The target is an exonuclease domain-containing protein from Actinomycetota.

Target sequence: MSLAIRHFAVIDLETGGLNGESDPIYQVAAVCGELHPNETRLANISTWSSMIRLRRPWDAISAQHIHGISRRDLLFAPSSLQVLNNLFDRIGAREIVAHNLAFDWKFLTTAAQMNDLQLPNGPHLCTLRLSRRLDPDRQRSHRLSDICKRYGIDIGRSHDALHDAVATSEILPLLLRDQRLTE

Starting minibinder sequence: MISRADLEDLLKFVFKHVGLPDDDIPSMSDDELYAQLRENAPALYDAIISGDDDEDIYDAFVEAFA

Backbone model:
Amino acid sequence: MSLAIRHFAVIDLETGGLNGESDPIYQVAAVCGELHPNETRLANISTWSSMIRLRRPWDAISAQHIHGISRRDLLFAPSSLQVLNNLFDRIGAREIVAHNLAFDWKFLTTAAQMNDLQLPNGPHLCTLRLSRRLDPDRQRSHRLSDICKRYGIDIGRSHDALHDAVATSEILPLLLRDQRLTE
Amino acid sequence: MISRADLEDLLKFVFKHVGLPDDDIPSMSDDELYAQLRENAPALYDAIISGDDDEDIYDAFVEAFA
């Protein structure tokens, strides 16, 4: 049983594709908070999100029918360097969380390398992997929306990175509780 | 200096903006591509030819098309 307060940065990205080495990041979000022992909700929550400016302003915007992000949203957004500096500063030494973190981390690794930035060093926690460990026979969907539905969390219909980061932050303590109950 | 692929993508954007078909862009020579850019986006052409940095090229695009 851990008696320590855990500090989390829950992140999510909207991207122009599935390839973290070549597809752009359009939006990042972070939900930071702390989990006190035996609690089922994060406390002292802060939220933040930002669009990321296109590398070339004439670049095609992929998957717009999914994320709804326009050229105007991206043209006047902060640069990749500015957004990553802010994100990494907010993450600090916190445990880093995402639903399918390996996906997000590949994009962030590529973007950090392009900007000569160091990635934060905190421990990684993937809510997708955690959810799958609770279902070893693979009987359930582990899509974020389906996990939320099983825990009775209403996530609405938003398709942006902040909405998804908030949803992930709400399932995280419940997944951790259930992991502890099976050990 | 921007790559040929970047220049083609830029001209596809420019032609769509001004209502020109882009079917012939892949078959144009580099000189023809730059000539079309100069005709249809002269400030952006000037920034690119002068070897301006990416921020100045970005700003020239925003001024011309935003």

All structures and effects described here come from computational prediction, not from measurement.

The first mutant is Ile25Val/Asn40His, in a loop and helix 2 of the binder, where neither residue makes lasting contact with the target. The modelled interface improves, and this becomes the working design. Val25 and His40 also stay clear of the target, so contacts do not explain the gain.

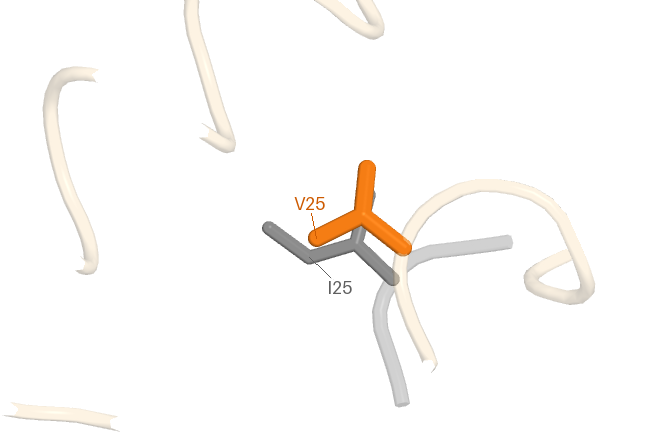
Ile25Val, with the old side chain gray and the new one orange; target residues, blue in close-ups, are too distant to appear here. Here and below, any dashes link polar atoms that lie close in one sampled model; the text counts only contacts that most of the models share.

Val62Arg changes a helix 4 residue that rests against the target's Leu75 and Phe76. The result is a predicted gain, and the change is kept. Arg62 retains that packing and adds a hydrogen bond to the Leu75 backbone, which probably outweighs the like charge of the target's nearby Arg53. The binder's Tyr58 shifts its hydrogen bond from the backbone of target Leu75 to that of Leu54, and binder Phe61 now reaches target Arg71.

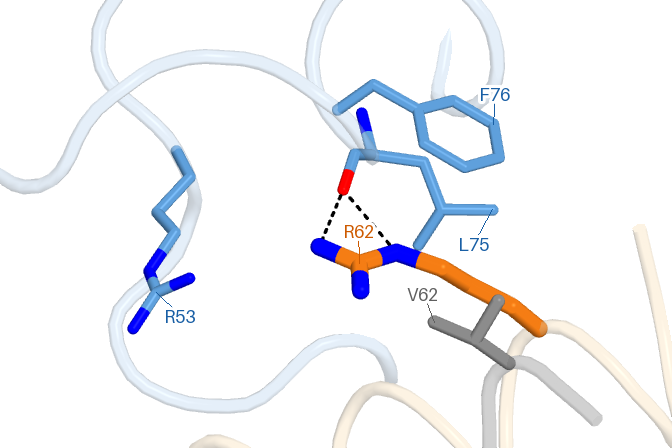
Val62Arg with target Arg53, Leu75 and Phe76.

Tyr58Leu/Arg62Val replaces both of those backbone-bonding residues; the tyrosine also lies against the target's Arg53, Pro57 and Leu75. This mutant ranks worse. Leu58 contacts target Pro57 and Phe76, Val62 only Phe76, and the binder's Asp9 comes near the like-charged target Asp59. Neither new side chain can form hydrogen bonds, a likely cost, though their shares cannot be separated.

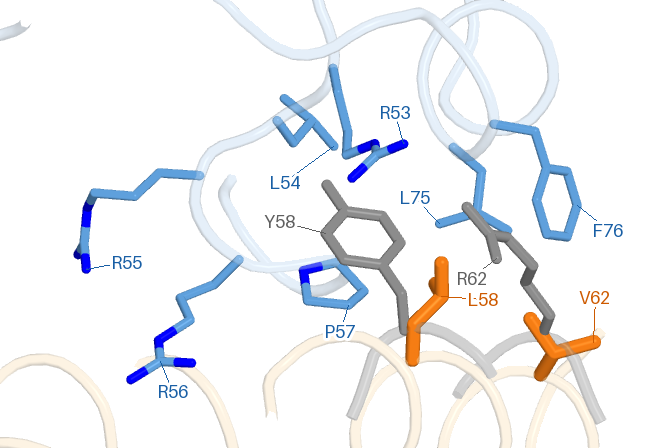
Tyr58Leu/Arg62Val with target Arg53, Leu54, Arg55, Arg56, Pro57, Leu75 and Phe76.

Asp9Phe/Arg62Trp puts aromatic rings in place of a helix 1 aspartate that grazes target Trp58 and the arginine bonded to target Leu75. The modelled interface deteriorates sharply, and the binder can no longer be placed with confidence. Lost bonding or added bulk could be responsible.

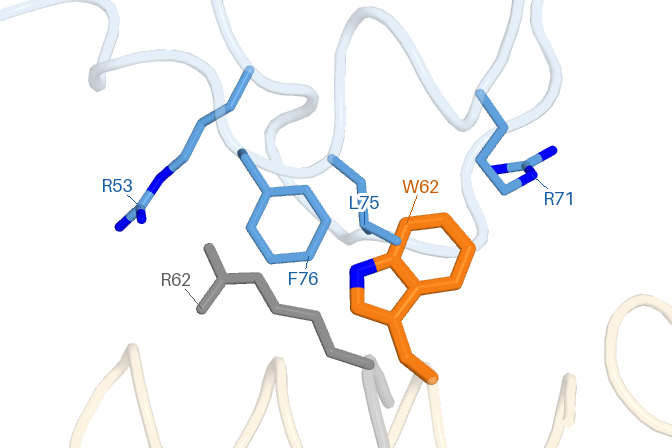
Arg62Trp, overlaid on the earlier design's pose, with target Arg53, Arg71, Leu75 and Phe76.

Tyr58Thr/Ala66Glu alters the tyrosine that spans target Arg53, Pro57 and Leu75, along with the binder's last residue, which just brushes Leu75. A large predicted loss follows, with no reliable binding arrangement. Threonine is probably too short to fill the ring's place, and glutamate brings charge to a hydrophobic patch, so either may contribute.

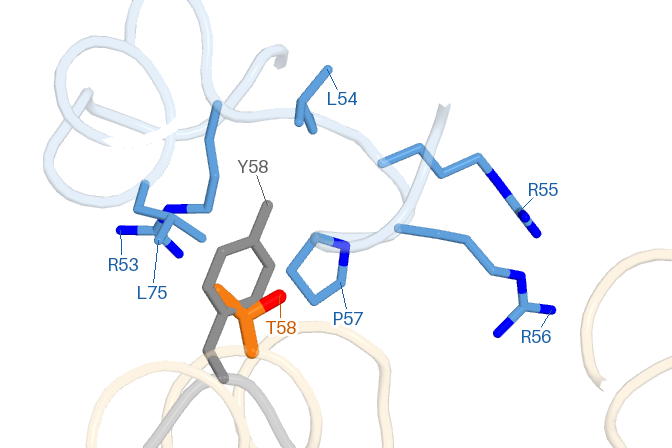
Tyr58Thr with target Arg53, Leu54, Arg55, Arg56, Pro57 and Leu75.

Ala66Leu enlarges that same terminal residue at the edge of target Leu75. The ranking is essentially unchanged, and the working design keeps its alanine. Leu66 does settle against target Leu75 and Phe76, but extra contact at a potentially mobile chain end seems to be worth little by itself.

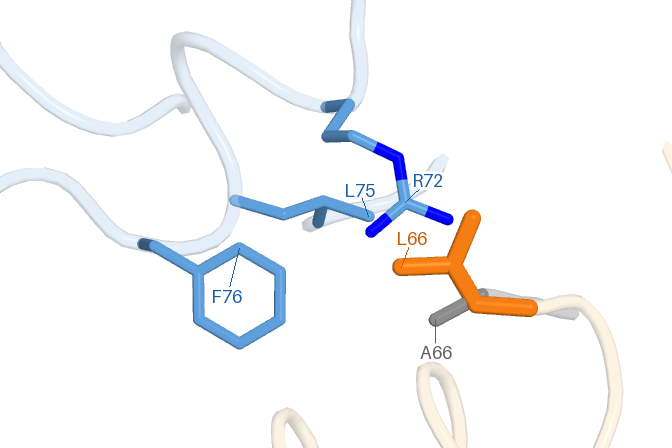
Ala66Leu with target Arg72, Leu75 and Phe76.

His40Tyr/Arg62Val combines a change away from the interface with replacement of the arginine on target Leu75 and Phe76. It is predicted to weaken binding. Tyr40 stays off the target, and Val62 contacts only Phe76. The binder's Tyr58 returns its hydrogen bond to the Leu75 backbone, and Phe61 loses target Arg71. This largely undoes what Val62Arg brought, making position 62 the likelier cause.

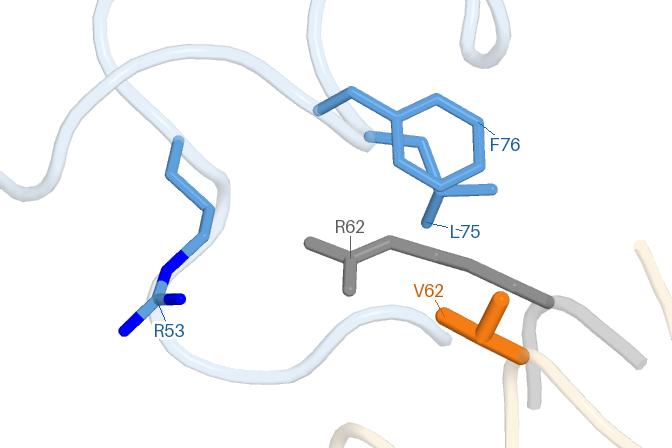
Arg62Val with target Arg53, Leu75 and Phe76.

Asp52Gly/Ala66Leu changes a binder loop residue with no stable target contact and the alanine that skims target Leu75. The modelled interaction gets stronger, and both changes enter the working design. Leu66 covers target Leu75 and Phe76, while Arg62 gives up its packing against Leu75 but keeps the hydrogen bond. The binder's Ile57 gains contact with target Pro57. Since Ala66Leu alone made no difference, Gly52 appears to matter, alone or with the leucine. It makes no contact, but a more flexible loop may let helix 4 seat better.

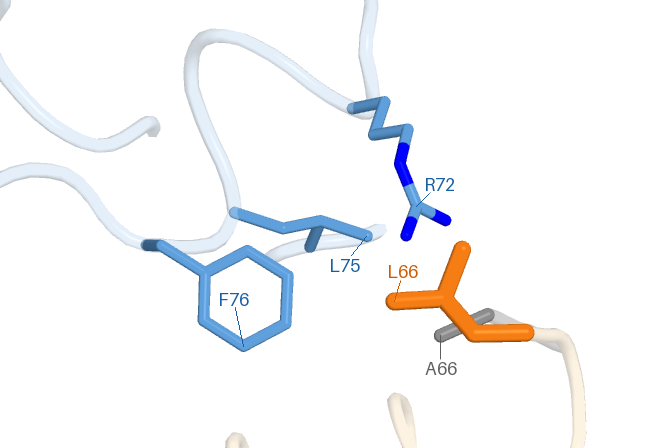
Ala66Leu with target Arg72, Leu75 and Phe76.

Phe13Leu replaces a helix 1 ring that sits against the target's Trp58 and Arg71. The mutant ranks far worse. Leu13 touches the same residues, but the surroundings shift. The binder's Ile2 and Asp6 now lean on target Trp58, and its Tyr58 on target Arg56. Asp6 loses its salt bridge to target Arg55 and its backbone hydrogen bond with Trp58, and binder Asp54 loses its salt bridge to Arg56. The broad, flat ring probably holds the binder at a position that lets these polar pairs form.

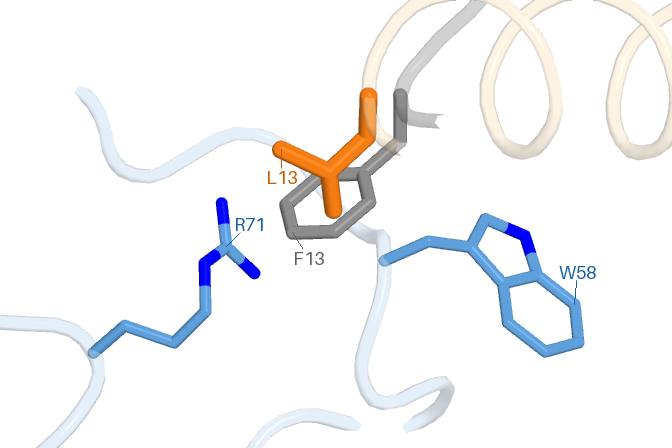
Phe13Leu with target Trp58 and Arg71.

Ile2Val/Tyr58Trp trims a residue that lightly touches target Arg56 and Trp58, and enlarges the ring bonded to the target's Leu54 backbone. The predicted loss is large. Val2 remains marginal, and binder Met1 gains a backbone hydrogen bond with Arg56. The new tryptophan contacts target Arg53, Leu54, Pro57 and Leu75 but lacks the tyrosine's hydrogen bond, and binder Ile57 leaves Pro57. A bigger ring may be a poor substitute for the hydroxyl, although the valine cannot be ruled out.

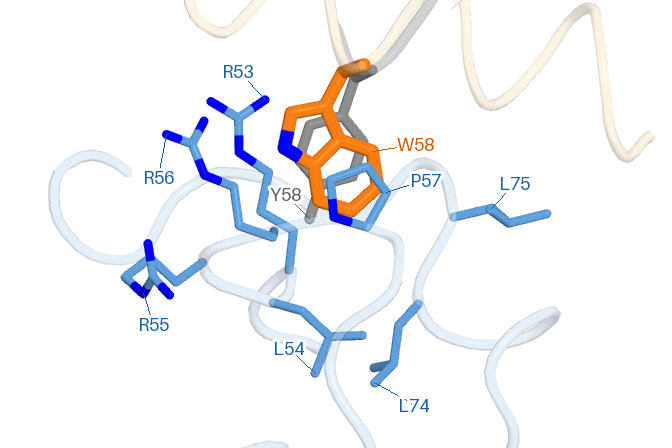
Tyr58Trp with target Arg53, Leu54, Arg55, Arg56, Pro57, Leu74 and Leu75.

Val14Ile/Asp24Ser involves helix 1 and loop residues of the binder that have no persistent target contact. The modelled interface holds about level, and neither change is adopted. Both new residues remain off the target, and the binder's Ile2 moves against target Trp58 without evident benefit.

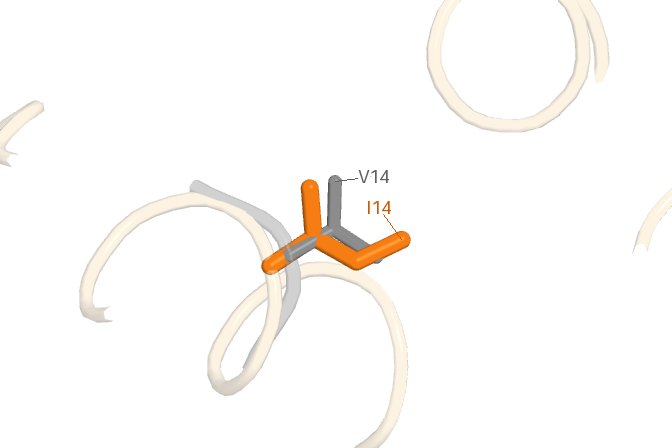
Val14Ile, with no target residue near enough to draw.

Asp53Ser/Arg62Val changes a binder loop residue outside the interface and the arginine that bonds to target Leu75 and rests on Phe76. The modelled interaction gets weaker. Ser53 makes no regular contact, Val62 only grazes Leu75 and Phe76, and binder Ile57 loses target Pro57. The missing arginine is again the more plausible reason.

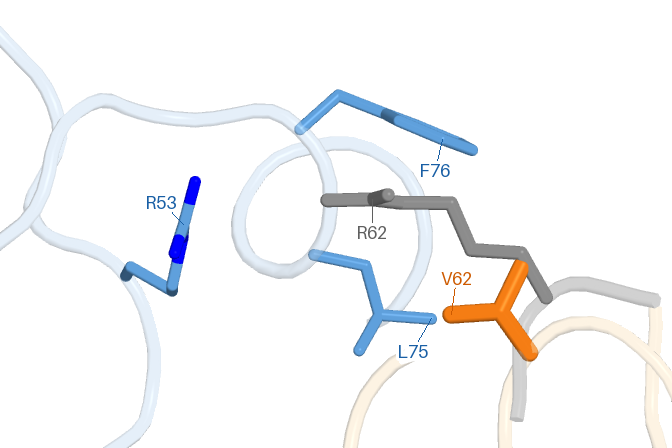
Arg62Val with target Arg53, Leu75 and Phe76.

Arg62Leu puts a mid-sized hydrophobic side chain in place of that arginine beside target Leu75 and Phe76. It is predicted to weaken binding greatly. Leu62 lies against Leu75 but has neither the hydrogen bond nor the Phe76 contact. The binder's Tyr58 switches its bond from target Leu54 to Leu75, Ile57 loses target Pro57, and Phe61 loses target Arg71. Hydrophobic contact alone apparently cannot hold helix 4 in the same position.

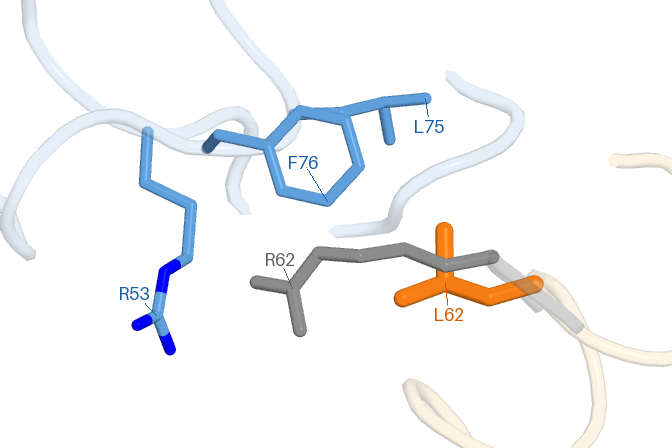
Arg62Leu with target Arg53, Leu75 and Phe76.

Glu55Tyr replaces the helix 4 glutamate that forms a salt bridge with target Arg53. The modelled interface deteriorates markedly. Tyr55 hardly reaches the arginine and the other contacts stay as they were, which points to the charge pair itself. The glutamate may also ease repulsion between target Arg53 and binder Arg62.

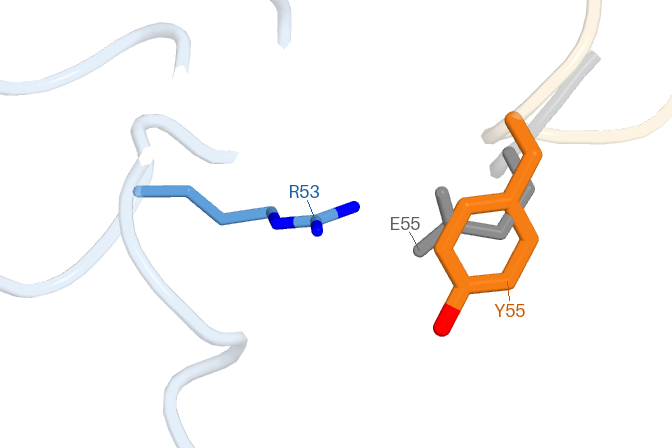
Glu55Tyr with target Arg53.

Arg62Val, now by itself, restores the starting residue at the position bonded to target Leu75 and touching Phe76. This mutant ranks much worse. Val62 makes only glancing contact with both, and binder Ile57 comes away from target Pro57. With no second change involved, the loss belongs to position 62, probably because valine lacks the arginine's reach and hydrogen-bond donors.

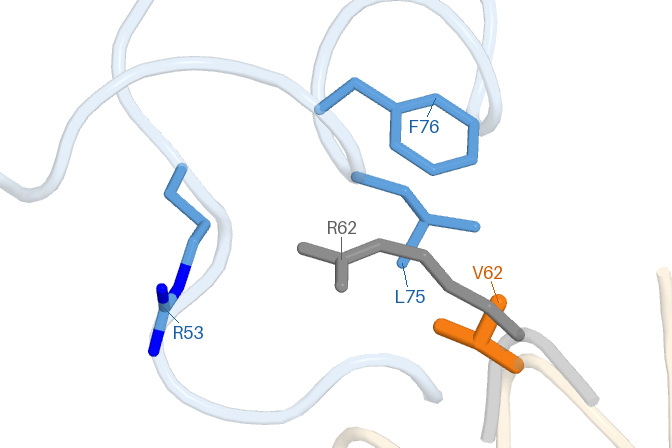
Arg62Val with target Arg53, Leu75 and Phe76.

Leu10Arg/Phe13Tyr alters helix 1 residues that both press on target Trp58, with Phe13 also touching Arg71. The outcome is a steep predicted loss, and the binder's placement becomes uncertain. Both changes add polarity around the tryptophan, and Arg10 brings positive charge to an arginine-rich surface, but neither can be singled out.

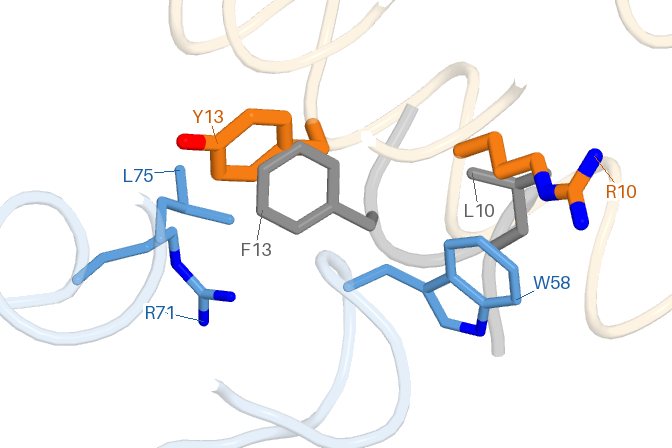
Leu10Arg/Phe13Tyr with target Trp58, Arg71 and Leu75.

Ile2Thr/Phe61Leu changes the isoleucine at the fringe of target Arg56 and Trp58, and the helix 4 ring set among target Pro57, Trp58, Arg71 and Leu75. The modelled interaction gets far weaker, with no dependable structure for the complex. Leucine may underfill the space that Phe61 occupies, though the pair leaves this unproven.

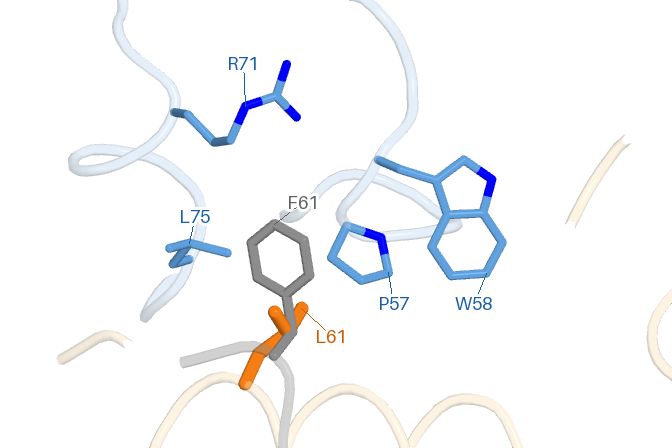
Phe61Leu with target Pro57, Trp58, Arg71 and Leu75.

Ile57Ala shortens a helix 4 side chain that lies against target Pro57 and Trp58. The predicted loss is severe, and no trustworthy docking remains. A lone methyl group probably leaves a gap in the hydrophobic center of the interface.

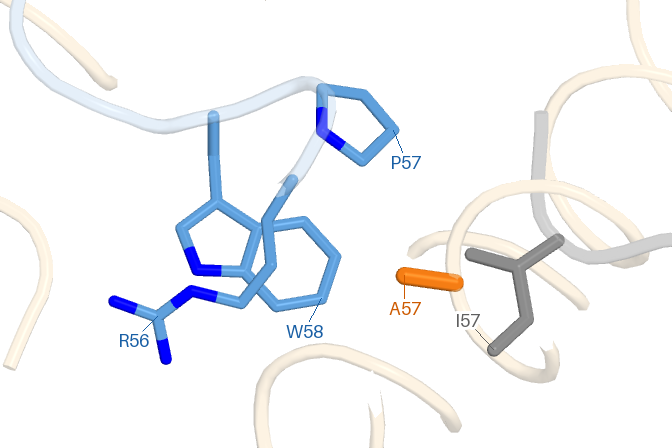
Ile57Ala with target Arg56, Pro57 and Trp58.

The best design overall carries Ile25Val/Asn40His/Asp52Gly/Val62Arg/Ala66Leu. It ranks far better than the start, and its interface is predicted with confidence.

Final sequence: MISRADLEDLLKFVFKHVGLPDDDVPSMSDDELYAQLREHAPALYDAIISGGDDEDIYDAFREAFL

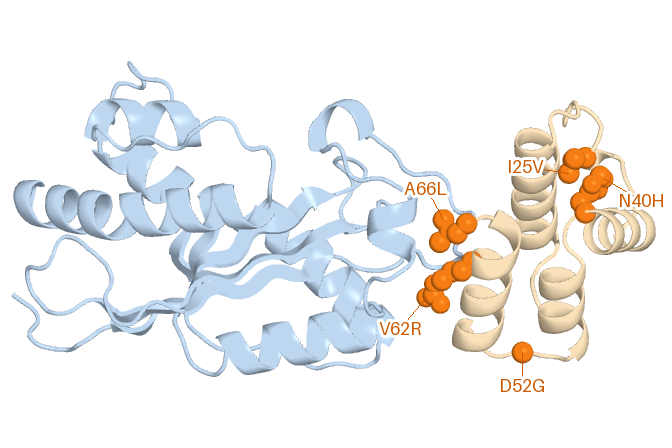
The final complex, with the target pale blue, the binder pale orange and side chains that differ from the start as orange spheres.

Against this target, the predictions favor a well-filled hydrophobic center around its Pro57, Trp58 and Leu75, supplied by the binder's Leu10, Phe13, Ile57 and Phe61. Single changes support an aromatic ring at 13 and a bulky aliphatic side chain at 57, while the evidence for Leu10 and Phe61 comes only from paired changes. Around this center they favor acidic residues facing the target's arginines: Glu55 with Arg53, Asp54 with Arg56, and Asp6 with Arg55 and Arg56. Of these, only Glu55 is tested directly.

The predictions also favor long side chains that can hydrogen-bond to the target's backbone: Arg62 to Leu75, despite the positive charge nearby, and Tyr58 to Leu54, though the tyrosine is never changed alone. Leu66 covers target Leu75 and Phe76, but brings a predicted gain only alongside Gly52. The changes to avoid are shrinking the central hydrophobic residues, removing the charge at 55 and putting a purely hydrophobic residue at 62. Replacing Tyr58 or adding polarity around target Trp58 also looks unfavorable.